Mutating an antibody Fv against a bacterial HxlR-type protein

The target was a bacterial HTH hxlR-type domain-containing protein: METQILPECPVETTLSLISNRWKVLIIRDLLTGKKRFGELKNSIGNISQKVLTSNLKDMKEAGLITRTVYAEVPPRVEYELTEMGLSLNTVLEAMVVWGKEYKKKQI

The starting Fv, with VH and VL each numbered sequentially, was: VH: QVQLQESGPGLVKPSQTLSLTCSFSGFSFSNLFERIGWIRQPSGKGLEWLAYIFYDDRTGYNPSLKSRLTISKDTSKNQVSLKITSVTAADTAVYFCAREEKNTRAYWGQGTLVTVSS VL: DIQMTQSTSSLSASVGDRVTITCRASQRVGLMLAWYQQKPGKAVKLLIYYAKSLASGVPSRFSGSGSGTDYTLTISSLQQEDFATYFCQQSFSLPYTFGQGTKLEIK

All structures and binding changes were computed, and none was checked by experiment.

The first candidate changed Y to G at VL position 96, where the tyrosine lay against target T32 and hydrogen-bonded to its backbone. In the predictions, this appeared to compromise binding severely. No reliable complex emerged, but glycine could supply neither the ring nor the hydroxyl, a likely reason for the loss. The starting design was kept.

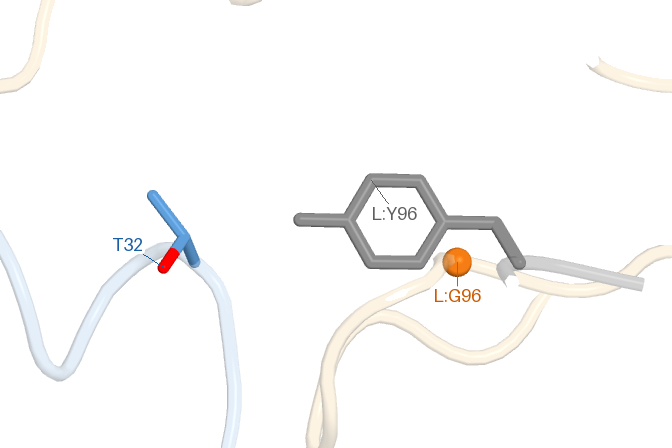
Y to G at VL position 96 is overlaid on the earlier pose near target T32, with the old side chain gray, the new residue orange and target residues blue. Each close-up shows one of several predicted models, with close polar atoms joined by dashes; the text counts only contacts that most of the models share.

The second candidate combined F to L at VL position 92 with S to F at VL position 93. VL F92 touched target K34 and E80 and shared a backbone hydrogen bond with K34, which VL S93 only grazed. In this binder, the pair was predicted to reduce binding sharply and was dropped. The new contacts were uncertain, and neither mutation could be blamed alone.

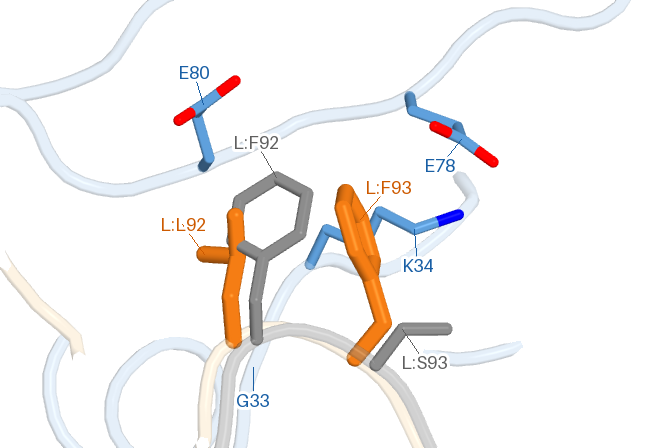
F to L at VL position 92 and S to F at VL position 93 are overlaid on the earlier pose near target K34 and E80.

Next came Y to G at VL position 50, which rested on target L86, with F to Y at VL position 92, beside target K34 and E80. Predicted binding after these mutations was far weaker, and neither was kept. The Fv could not be placed confidently. Uncovering the hydrophobic target L86 may have contributed.

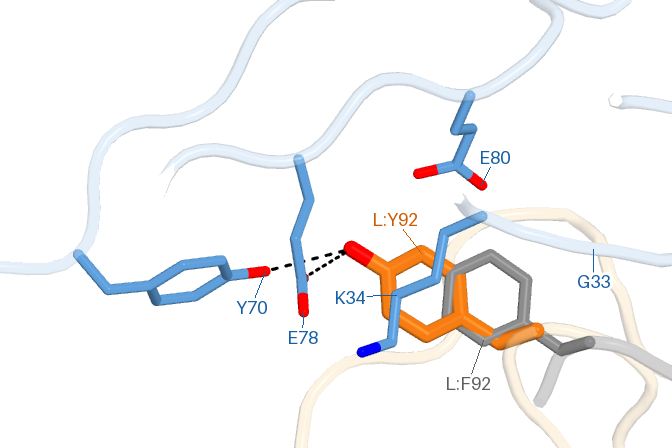
F to Y at VL position 92 is shown with target K34, Y70 and E80.

The fourth candidate changed K to N at VH position 102, in CDR-H3, where lysine formed a salt bridge with target E93. The calculations suggested that this greatly compromised binding, so lysine stayed. No dependable pose resulted; asparagine was perhaps too short and polar to offer anything in place of the bridge.

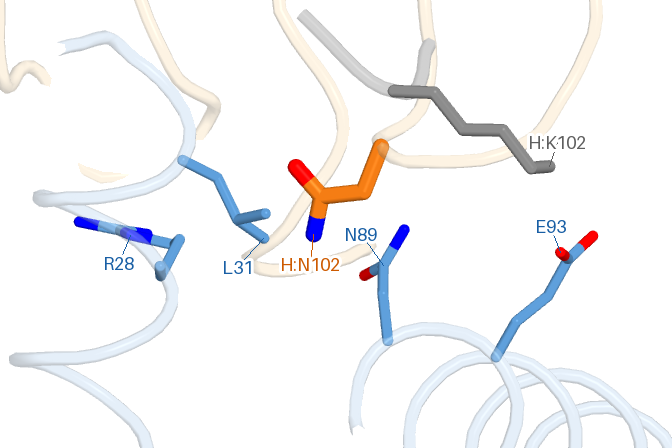
K to N at VH position 102 is shown with target N89 and E93.

Another candidate paired F to V at VH position 33 with K to R at VH position 102. The phenylalanine nestled among target V24, R28, L31 and L92, while the lysine paired with target E93. Together the mutations reduced modelled binding steeply and were discarded. The pose was unresolved. Valine plausibly underfilled the ring's space, although the bulkier charged group of arginine could also have mattered.

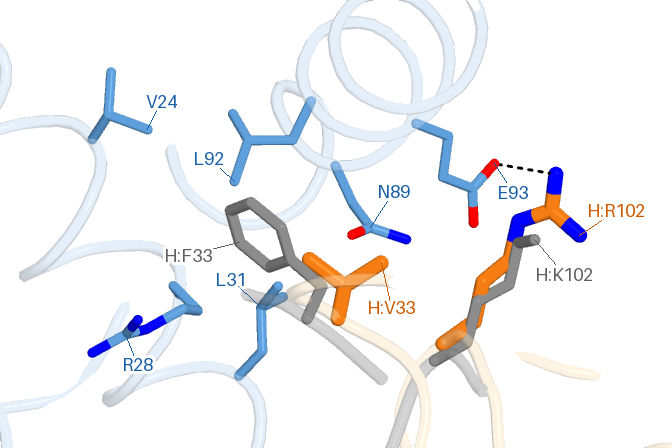
F to V at VH position 33 and K to R at VH position 102 are shown with target V24, R28, L31, L92 and E93.

The sixth candidate changed N to Q at VH position 103, which touched target L31 and T32 and hydrogen-bonded to the L31 backbone. Expected binding fell greatly, leaving the starting design in place. No trustworthy contacts were available, but an extra methylene may have carried the amide past its backbone partner.

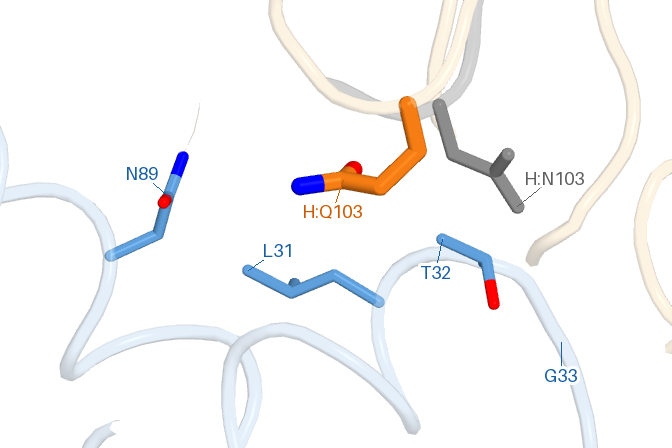
N to Q at VH position 103 is shown with target L31 and T32.

R to W at VH position 58 was then combined with L to Y at VL position 31. The arginine touched target S43, hydrogen-bonded to the backbone of target S43 and I44, and lay near the like charge of target R28. The leucine contacted target E83 and L86. By computation, the pair appeared to damage binding badly and was rejected. Two large rings might have crowded the interface, but no reliable structure showed this.

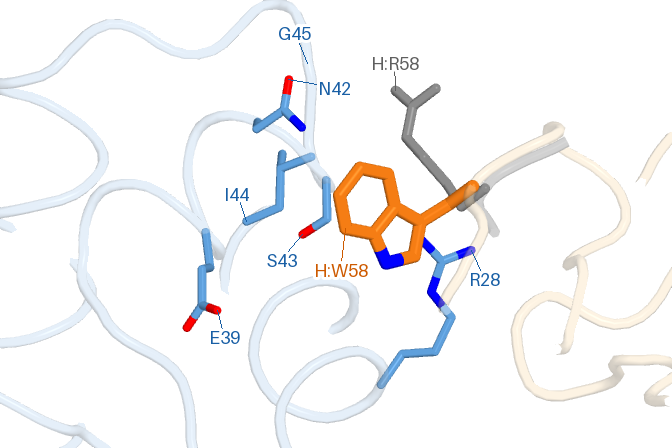
R to W at VH position 58 is shown with target R28, S43 and I44.

The eighth candidate changed R to V at VH position 58, near target R28, S43 and I44, and F to S at VL position 92, against target K34 and E80. In this binder, the pair was predicted to boost binding, giving a new best design so far. VH V58 still touched target S43, and VL S92 kept the backbone bond to target K34. Elsewhere, VH L32 met target L25, VH Y52 hydrogen-bonded to target T32, VL M32 reached target L86, and VH E101 no longer sat near the like charge of target E93. Reduced repulsion may have outweighed the lost contacts, though neither mutation was tested alone.

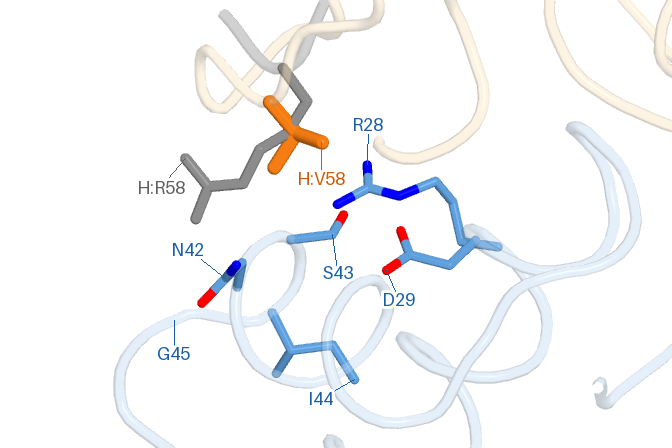
R to V at VH position 58 is shown with target R28, D29 and S43.

On that background, F to Y at VH position 33 altered the ring lying among target V24, R28, L31 and L92. Predicted binding afterward was much lower, so phenylalanine stayed. Tyrosine kept those neighbours and added a hydrogen bond to the backbone of target V24. Stripping water from its hydroxyl in this largely nonpolar site probably cost more than the bond returned.

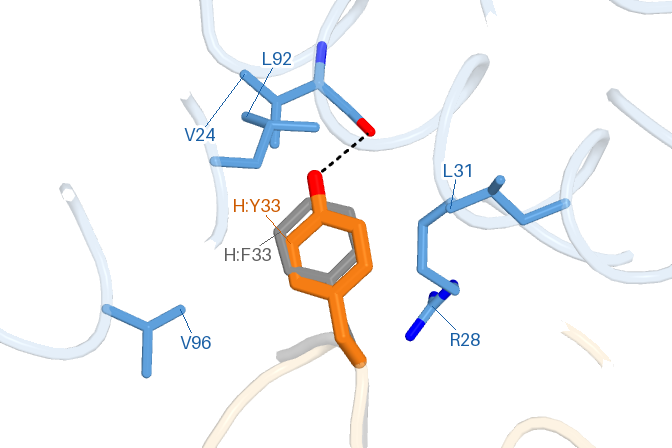
F to Y at VH position 33 is shown with target V24, R28, L31 and L92.

The tenth candidate joined Y to R at VH position 52 with S to F at VL position 92. The tyrosine touched and hydrogen-bonded to target T32, and the serine shared a backbone bond with target K34. Modelling indicated severely compromised binding, and both mutations were dropped. No convincing pose emerged. Losing the ring against target T32 was a possible cause, inseparable from the phenylalanine's return.

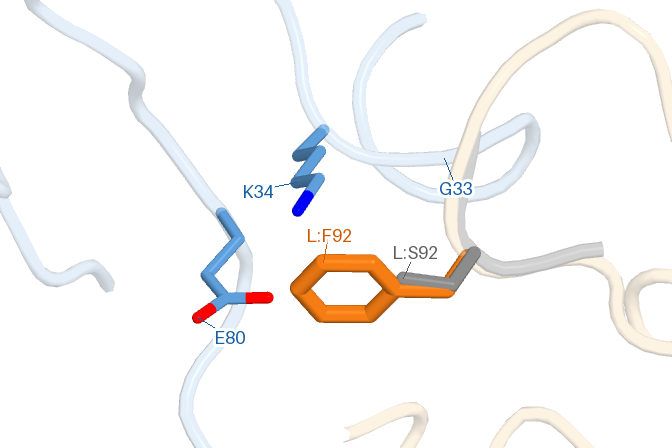
S to F at VL position 92 is overlaid on the earlier pose near target K34 and E80.

T to S at VH position 59 changed a CDR-H2 residue with no lasting target contact. The mutation left predicted binding about the same and was not adopted. Serine made no stable contact either, which probably explained the indifference.

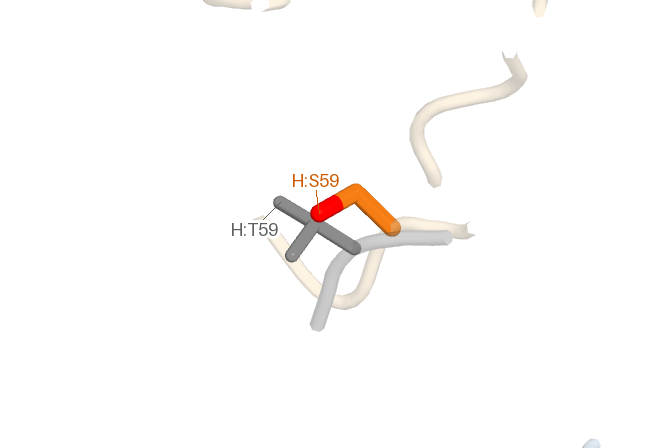
T to S at VH position 59 is shown with no target residue close enough to draw.

The twelfth candidate changed F to Y at VH position 54, whose ring lay on target R28 and T32. Computed binding after this mutation was reduced, and phenylalanine was retained. Tyrosine preserved both contacts and hydrogen-bonded to the backbone of target R28, but the bond may not have repaid the cost of partly burying a polar group.

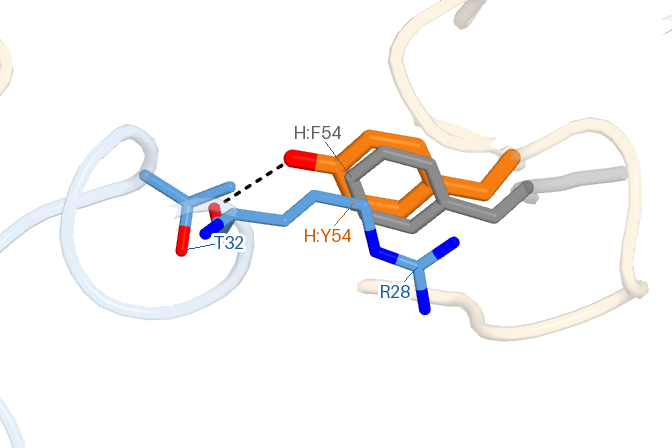
F to Y at VH position 54 is shown with target R28 and T32.

V to R at VH position 58, which touched target S43, was next paired with N to P at VH position 103, which engaged target L31 and T32. In the predictions, the pair appeared to compromise binding and was set aside. Arginine gained a salt bridge to target D29 and a hydrogen bond to target S43, but again approached the positive target R28. Proline lost the asparagine's contacts and only brushed target N89, while VH R35 left target T32. Renewed repulsion and the missing bond to the target L31 backbone could both have contributed.

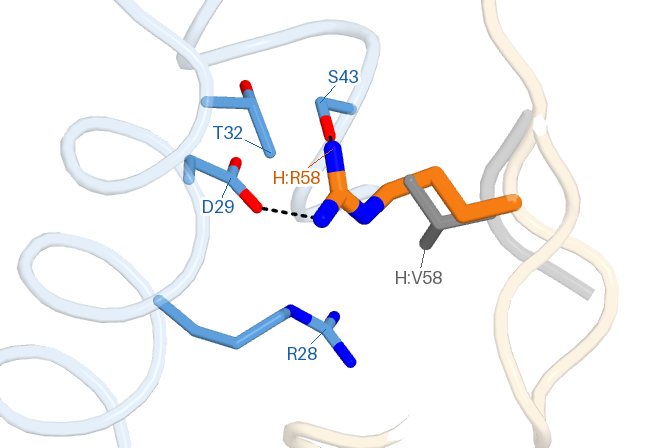
V to R at VH position 58 is shown with target R28, D29 and S43.

The fourteenth candidate changed S to D at VH position 30, a CDR-H1 residue without a persistent target contact. In this binder, the mutation boosted predicted binding and was carried forward. Aspartate formed a salt bridge with target K100, apparently extending the interface without sacrificing existing contacts.

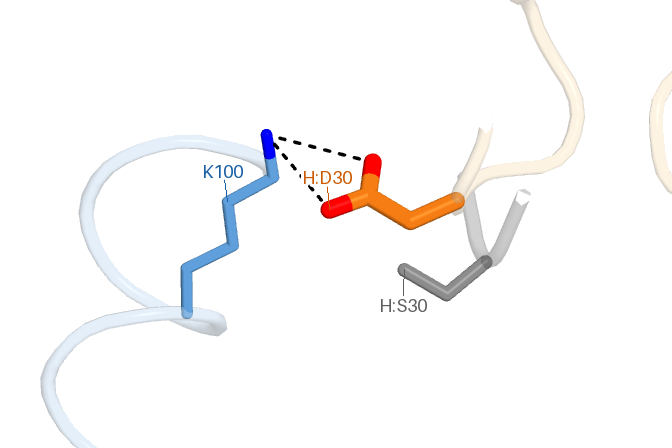
S to D at VH position 30 is shown with target K100.

K to L at VH position 102 then replaced the salt-bridge partner of target E93. Modelled binding improved over the best design so far, and the mutation was kept. Leucine settled against target L92 and E93. VH T104 now touched target N89 and hydrogen-bonded to target E93, while VH N103 lost contact with target T32. Unlike asparagine, leucine seemingly offered enough nonpolar packing, helped by the neighbouring hydrogen bond, to outweigh the lost bridge.

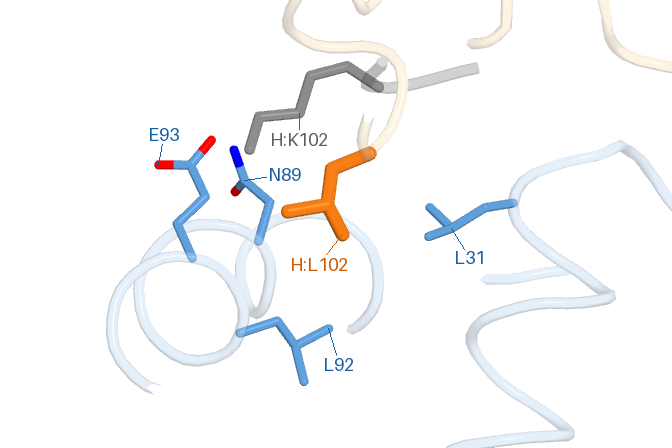
K to L at VH position 102 is shown near target N89, L92 and E93, with the old binder overlaid on the new pose.

The best design overall carried VH D30, V58 and L102 with VL S92, and was predicted to bind far better than the start: VH: QVQLQESGPGLVKPSQTLSLTCSFSGFSFDNLFERIGWIRQPSGKGLEWLAYIFYDDVTGYNPSLKSRLTISKDTSKNQVSLKITSVTAADTAVYFCAREELNTRAYWGQGTLVTVSS VL: DIQMTQSTSSLSASVGDRVTITCRASQRVGLMLAWYQQKPGKAVKLLIYYAKSLASGVPSRFSGSGSGTDYTLTISSLQQEDFATYFCQQSSSLPYTFGQGTKLEIK

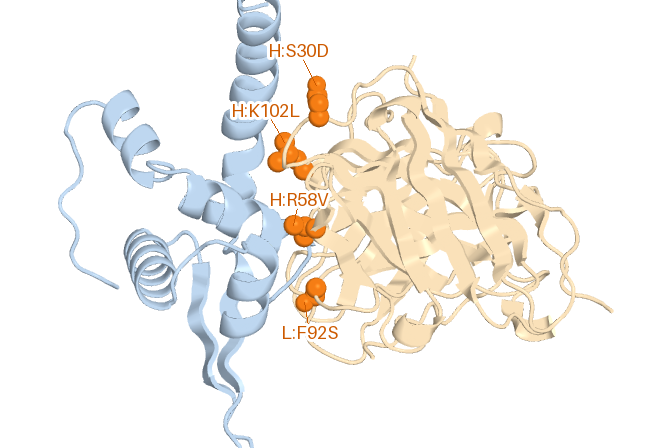
The whole final complex is shown with the target pale blue, the binder pale orange and side chains differing from the start as orange spheres.

Against this target, the predictions favored an aromatic core around the helical stretch from V24 to T32. Phenylalanine was preferred at VH positions 33 and 54, while tyrosines at VH position 52 and VL position 96 held target T32, and asparagine at VH position 103 bonded to the target L31 backbone. Around that core, they favored an acid at VH position 30 facing target K100 and a nonpolar leucine at VH position 102 against target L92. Small, uncharged residues at VH position 58 and VL position 92 were favored as a pair. The best design also kept VL L31 and Y50 over target L86, and salt bridges from VH D56 to target R28 and from VL R28 to target E80.

The predictions argued against replacing contacting rings with small residues, adding hydroxyls to the core phenylalanines, lengthening the amide at VH position 103, or putting a short polar residue at VH position 102. Less certainly, they disfavored a positive charge beside target R28.